# A nanobody against a Burkholderiales response regulator

The nanobody covers a largely helical face of this response regulator from Burkholderiales. One helix offers methionine, leucine and isoleucine side chains flanked by glutamates, and neighboring loops and a second helix complete the surface.

Target sequence: MRILYVEDNAELRETIGMLLEGDDREVTSCATAEEALALDGPQPFDIVVTDVSLPGMSGTDLCRRLLQTDRQRWVVLCSGYQFGHGLDTLGPNVRALLKPFELEDLETLMESIRNALRGPRTA

Starting nanobody: EVQLVESGGGLVQAGGSLRLSCAASGFTFSSALLGWYRQAPGKQRVVVASINIFDRTKYPDSVKGRFTISRDNAKNTVYLQMNSLKPEDTAVYYCAKLDIARYGTEYHWGQGTQVTVSS

Modelled complex:
Amino acid sequence: MRILYVEDNAELRETIGMLLEGDDREVTSCATAEEALALDGPQPFDIVVTDVSLPGMSGTDLCRRLLQTDRQRWVVLCSGYQFGHGLDTLGPNVRALLKPFELEDLETLMESIRNALRGPRTA
Amino acid sequence: EVQLVESGGGLVQAGGSLRLSCAASGFTFSSALLGWYRQAPGKQRVVVASINIFDRTKYPDSVKGRFTISRDNAKNTVYLQMNSLKPEDTAVYYCAKLDIARYGTEYHWGQGTQVTVSS
């Protein structure tokens, strides 16, 4: 599963990037939504995880751009603030992750998306 | 409360090896993001190794291939194997537990162990 992680804070980008890495998960990180669009264009990622608060284009604007080309894209919006109404109007596969978060919450979310993309693990 | 106690530092000649240990308590060790950091005199504390809950590791280029982080969940201990040591590796080495805070990474530090590499 190819994951794109967008976070302008370099320290947090490294830390959360480490948490996203795992079995069958490969993480690419970048600092801006503009860079994210450039990386995603040649071969779309399976999941885009983006902080909402980014310099320039916001993570929410990035989400809208990705969904313009494919409304089924998986996007996780990560924020230190509560999301307002309307998150579910962005797209059917948009999810939220509120900081601070427990590692178990991140893993539950990632596994649910993996199962939607590839089917449940045999088990 | 989170407690981290480093050991295994000392004086070693260039080209030598040391193994640092960090005994941890006060948290669920097997599901923690852990790292080793070092601080040379007059410099900022910097990462030299990190390990996630899946044992995926990262190293800066300055130590890649020479340093290895590992952990033993049965002993609640994280290790740093340091090989081919250079005088530039002289620093206080710290074990850390990393958590995700609202606006950044929260660090829980040990007290550190001195490593001195002589030429």

Structures and outcomes alike are computed, not measured, with each effect drawn from comparing predicted interfaces. Numbering is sequential along each chain and follows no antibody scheme. Each variant is built on and compared with the incumbent, the best design so far, and every substitution is in the nanobody.

## 1. Leu33Val and Asn52Val

Leu33Val in CDR1 with Asn52Val in CDR2 sharply reduces predicted binding. Leu33 lies against the target's Thr15, Met18 and Leu19, while Asn52 hydrogen-bonds to the target backbone at Met18 and Glu21. Valine has neither leucine's reach nor asparagine's amide, but the variant has no reliable pose, and either change could be responsible.

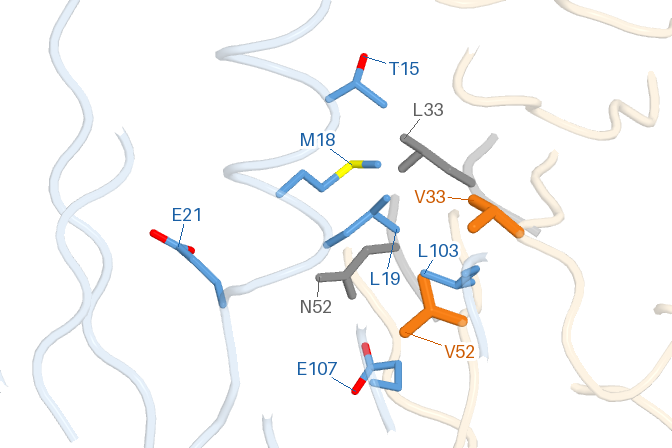
Leu33Val and Asn52Val, with old side chains gray, new ones orange and target residues, including Thr15, Met18, Leu19 and Glu21, blue. Dashes in these pictures mark polar contacts in a single prediction; the text goes by what most predictions agree on, which may be fewer bonds.

## 2. Leu33Val

Leu33Val alone also underperforms badly in silico. The model again cannot place the nanobody with confidence. The shorter, beta-branched side chain probably fails to cover the target's hydrophobic patch at Met18 and Leu19.

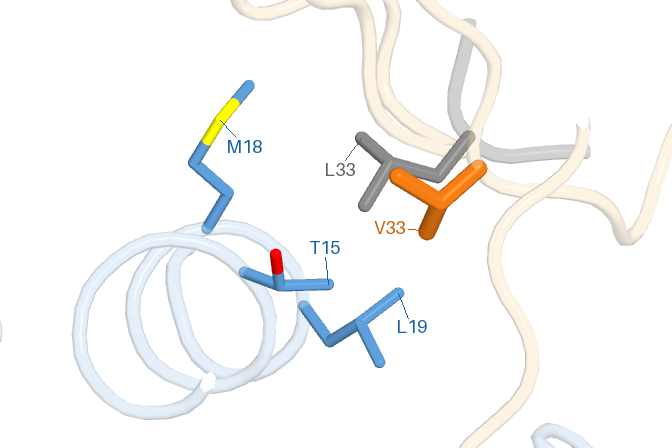
Leu33Val beside target Thr15, Met18 and Leu19.

## 3. Phe54Tyr and Lys58Arg

Phe54Tyr and Lys58Arg, both in CDR2, improve predicted binding and are carried forward. Tyr54 keeps the ring's contacts with target Gly22 and Glu107 and adds a hydrogen bond to Glu107. Arg58 retains lysine's salt bridges to target Glu14 and Glu21 and its contact with Met18, and now also rests against Glu14. This comparison cannot divide the credit between them.

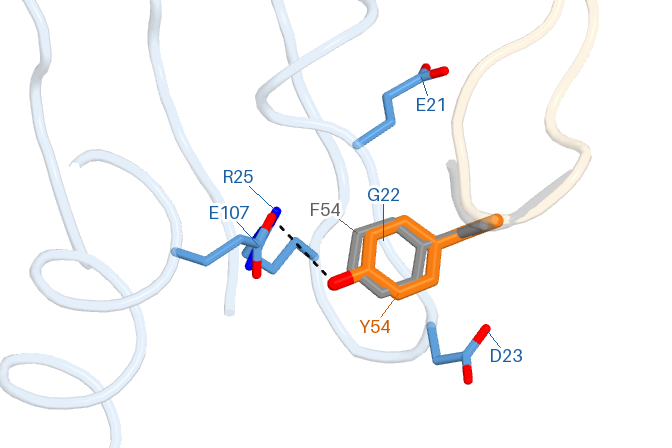
Phe54Tyr near target Gly22, Asp23 and Glu107.

## 4. Tyr54Asp

With Tyr54Asp, the nanobody is far less likely to bind, by the model. No dependable pose emerges. The likely trouble is that aspartate removes the ring lying against target Gly22 and Glu107 while bringing negative charge to an already acidic surface.

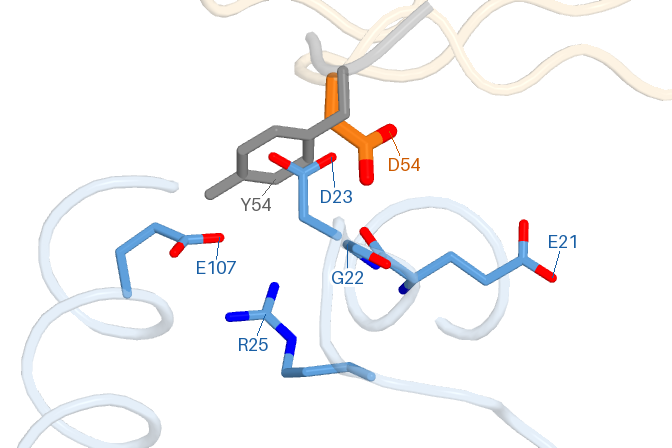
Tyr54Asp laid onto the incumbent's pose, near target Gly22, Asp23 and Glu107.

## 5. Tyr107Leu

Tyr107Leu in CDR3 reduces predicted binding. The nanobody's Tyr107 leans on target Glu11 and hydrogen-bonds to it. Leucine offers a carboxylate no polar partner, a plausible cause, although the variant's placement is too uncertain to read.

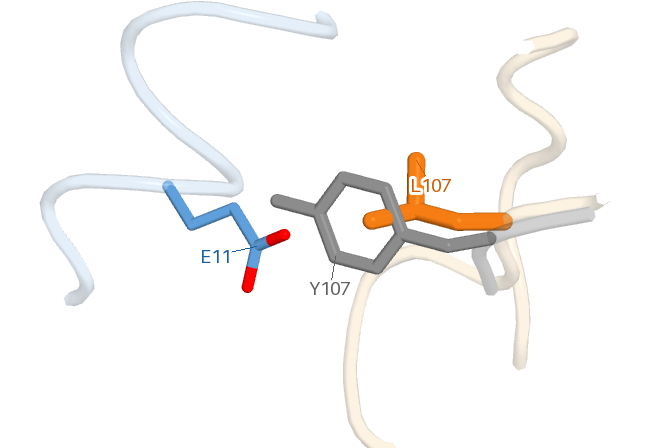
Tyr107Leu beside target Glu11.

## 6. Tyr107Arg

Tyr107Arg underperforms the incumbent in silico. Arginine forms a salt bridge with target Glu11, but the ring's packing disappears, and the nanobody's Thr105 switches its hydrogen bond from target Thr15 to Glu11. A complementary charge apparently does not make up for what tyrosine provides.

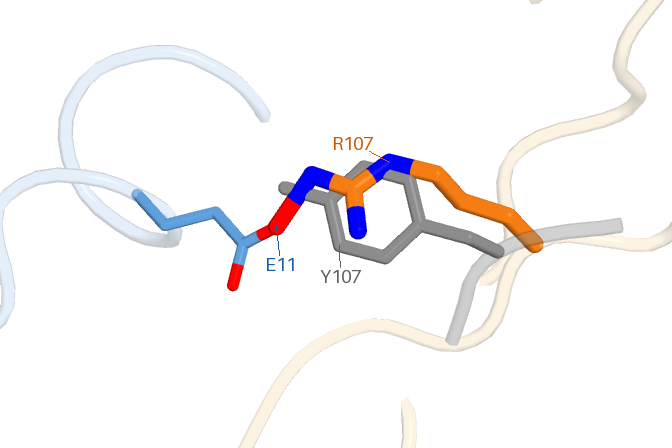
Tyr107Arg beside target Glu11.

## 7. Leu33Ile and Tyr103Leu

Predicted binding is reduced when Leu33Ile is paired with Tyr103Leu in CDR3. Ile33 still meets target Thr15 and Leu19 but loses Met18. Tyr103 only grazes target Leu12 and Tyr81 in this incumbent, and leucine is similarly peripheral, near Asn9 and Leu12. The nanobody also loses hydrogen bonds from Arg102 to the target's Gly80 backbone and from Tyr107 to target Glu11. Either substitution could contribute.

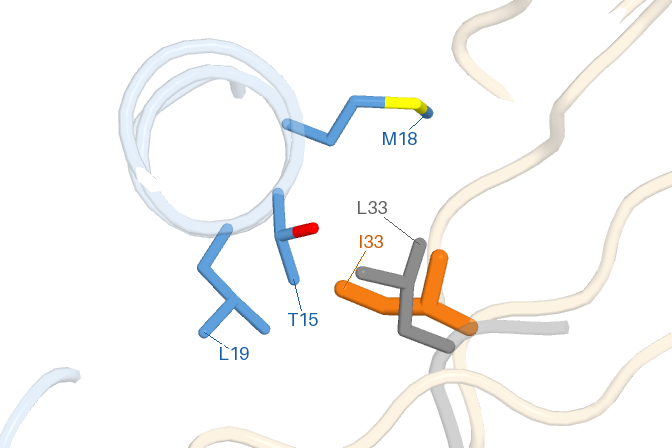
Leu33Ile beside target Thr15, Met18 and Leu19.

## 8. Ala101Glu and Gly104Leu

Together, Ala101Glu and Gly104Leu in CDR3 greatly reduce predicted binding. Ala101 skims target Lys99 and Pro100, and Gly104 lies just within reach of target Leu12. Such light contacts do not explain the loss, and the variant has no trustworthy pose. Larger side chains may crowd the interface or distort the loop.

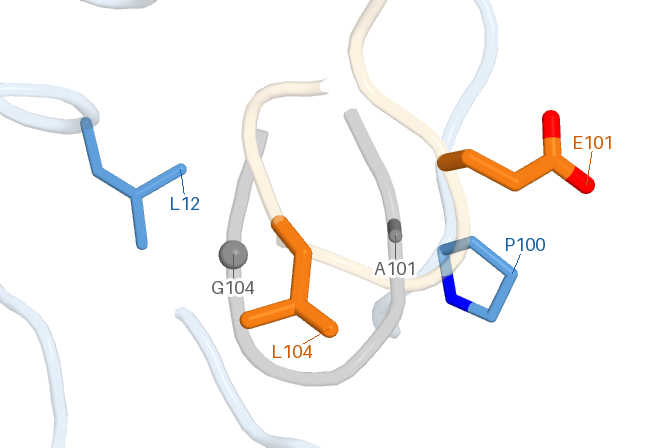
Gly104Leu and Ala101Glu near target Leu12 and Pro100.

## 9. Tyr103Val

Tyr103Val leaves predicted binding essentially unchanged, and the incumbent stays. Tyrosine's glancing contacts with target Leu12 and Tyr81 give way to no consistent contact at all, so the ring seems to contribute little.

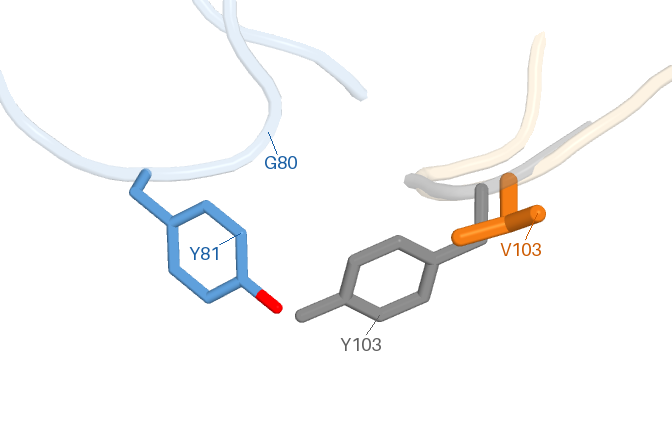
Tyr103Val near target Gly80 and Tyr81.

## 10. Ser31Gly

Ser31Gly in CDR1 roughly matches the incumbent in silico and is not kept. Serine and glycine both merely brush target Leu103, which suggests that the hydroxyl matters little here.

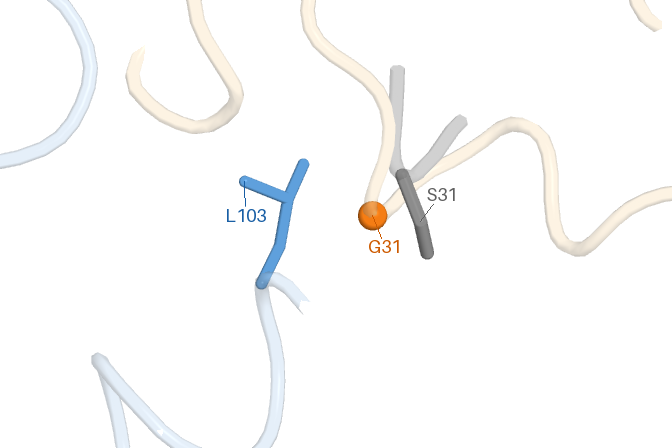
Ser31Gly near target Leu103.

## 11. Asn52His

By the model, Asn52His makes binding much less likely. Asparagine fits against target Met18 and bonds to the backbone there and at Glu21, whereas histidine yields no convincing pose. As with valine earlier, its shape probably cannot reproduce the compact amide's hydrogen-bond geometry.

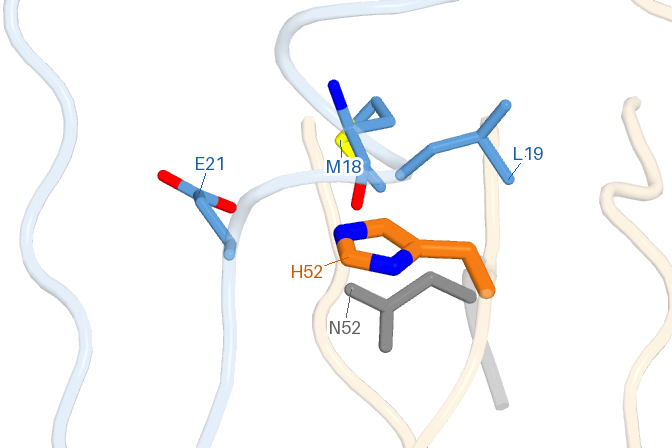
Asn52His laid onto the incumbent's pose, beside target Met18, Leu19 and Glu21.

## 12. Ile53His

Ile53His in CDR2 outperforms the incumbent in silico and takes its place. Histidine preserves isoleucine's contact with target Leu103 and also reaches Glu107, packing against it and forming a hydrogen bond. Nearby, the nanobody's Arg56 gains a salt bridge with target Glu21. A polar ring appears to suit this boundary between hydrophobic and acidic surface.

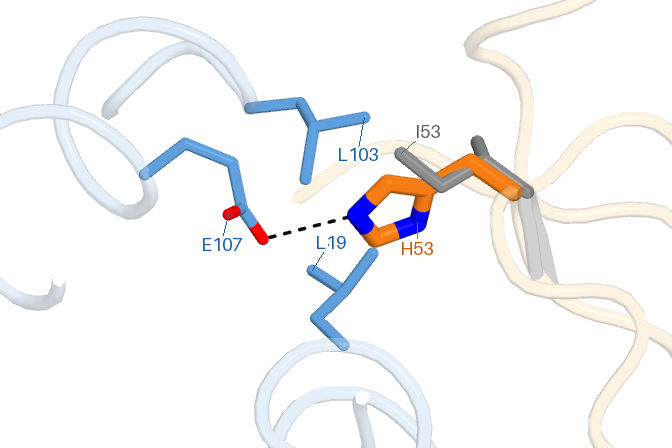
Ile53His among target Leu19, Leu103 and Glu107.

## 13. Ile100Met

Predicted binding is about the same with Ile100Met in CDR3, so isoleucine stays. Methionine keeps the contacts with target Ile16 and Phe101 but trades Thr15, Leu19 and Lys99 for Pro100. The nanobody's His53 stops packing against target Glu107, while its Arg56 gains a hydrogen bond to the backbone of target Arg25. These shifts may cancel out.

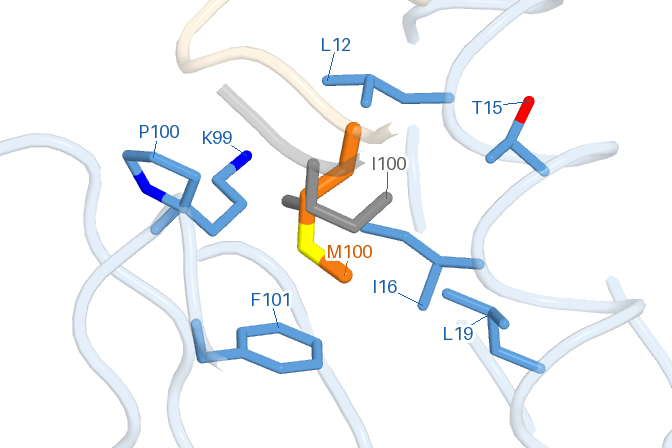
Ile100Met among target Ile16, Leu19, Pro100 and Phe101.

## 14. Ile100Val

Ile100Val improves predicted binding and joins the incumbent. Valine holds on to target Ile16, Lys99 and Phe101 while releasing Thr15 and Leu19. The nanobody's His53 now reaches Leu19, and its Thr105 exchanges packing against target Glu11 for a hydrogen bond to that residue's backbone. The smaller side chain may let the surrounding loops settle more favorably.

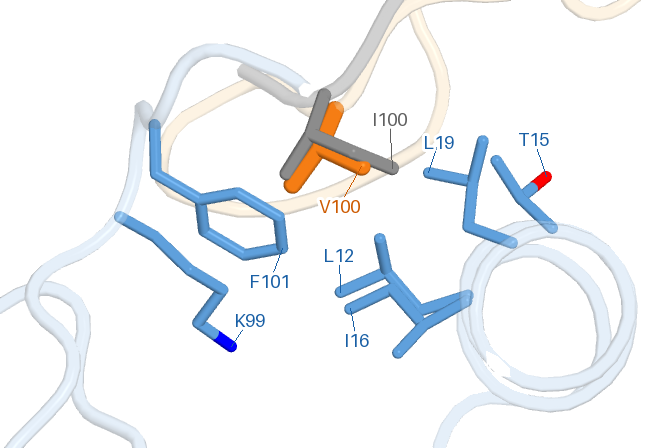
Ile100Val among target Ile16, Leu19, Lys99 and Phe101.

## 15. Arg58Lys

Arg58Lys has little effect on predicted binding, and arginine is retained. Lysine still touches target Met18 but here lacks the salt bridges to Glu14 and Glu21, so these seem dispensable. This hints that Tyr54 mattered more in variant 3, although the background has since changed.

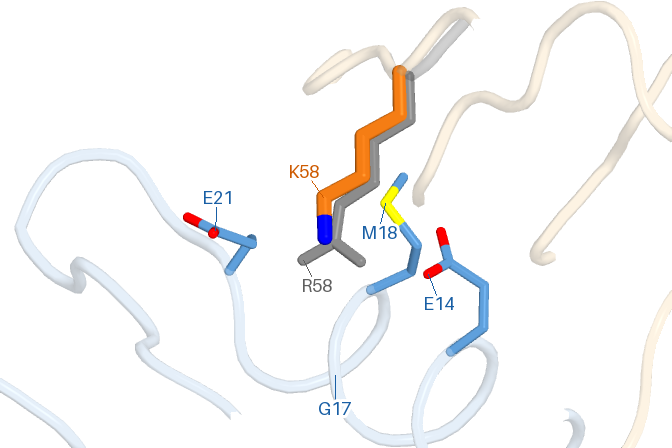
Arg58Lys near target Glu14, Met18 and Glu21.

## 16. Thr105Ser

Thr105Ser in CDR3 underperforms in silico. Serine keeps the hydrogen bond to target Thr15 but no longer packs against it, and touches target Glu11 without bonding to its backbone. Threonine's methyl group probably both supplies packing and orients the hydroxyl.

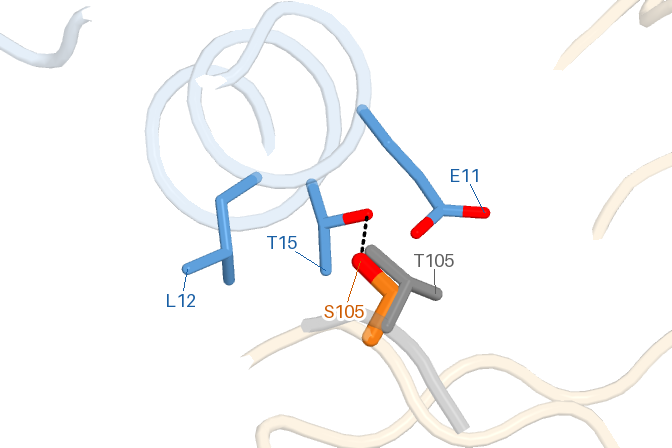
Thr105Ser beside target Glu11, Leu12 and Thr15.

## The resulting design

The best design overall is variant 14, which carries Ile53His, Phe54Tyr, Lys58Arg and Ile100Val. It far outperforms the start in silico, and its interface is predicted with moderate confidence.

Final nanobody: EVQLVESGGGLVQAGGSLRLSCAASGFTFSSALLGWYRQAPGKQRVVVASINHYDRTRYPDSVKGRFTISRDNAKNTVYLQMNSLKPEDTAVYYCAKLDVARYGTEYHWGQGTQVTVSS

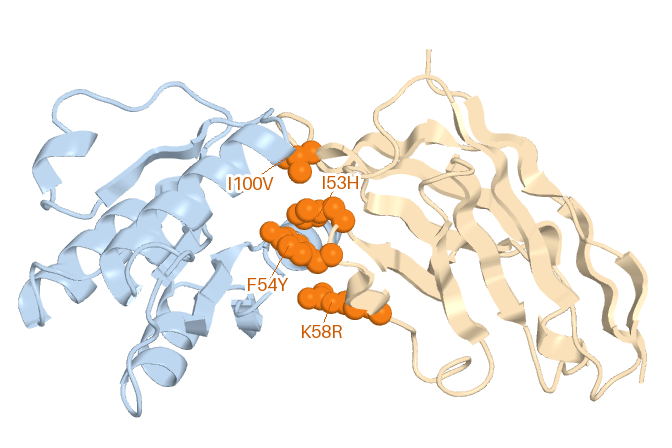
The final complex, with the target pale blue, the nanobody pale orange and side chains that differ from the start as orange spheres.

## What this target wants from a binder

The predictions favor closely fitted hydrophobic side chains at the center: leucine at nanobody position 33, over target Met18 and Leu19, and valine at 100, against target Ile16 and Phe101.

Around these, they favor side chains that both pack and hydrogen-bond. The nanobody's Asn52 engages exposed target backbone, His53 and Tyr54 meet target Glu107, Thr105 sits on target Thr15, and Tyr107 pairs with target Glu11. There is some latitude elsewhere, since glycine at 31, lysine at 58 and valine at 103 each make little computed difference.

The predictions argue against shortening Leu33, replacing the amide at 52, putting an acid at 54, removing the methyl at 105, or enlarging 101 and 104 together. Acidic as this surface is, they also favor tyrosine at 107 over a salt-bridging arginine.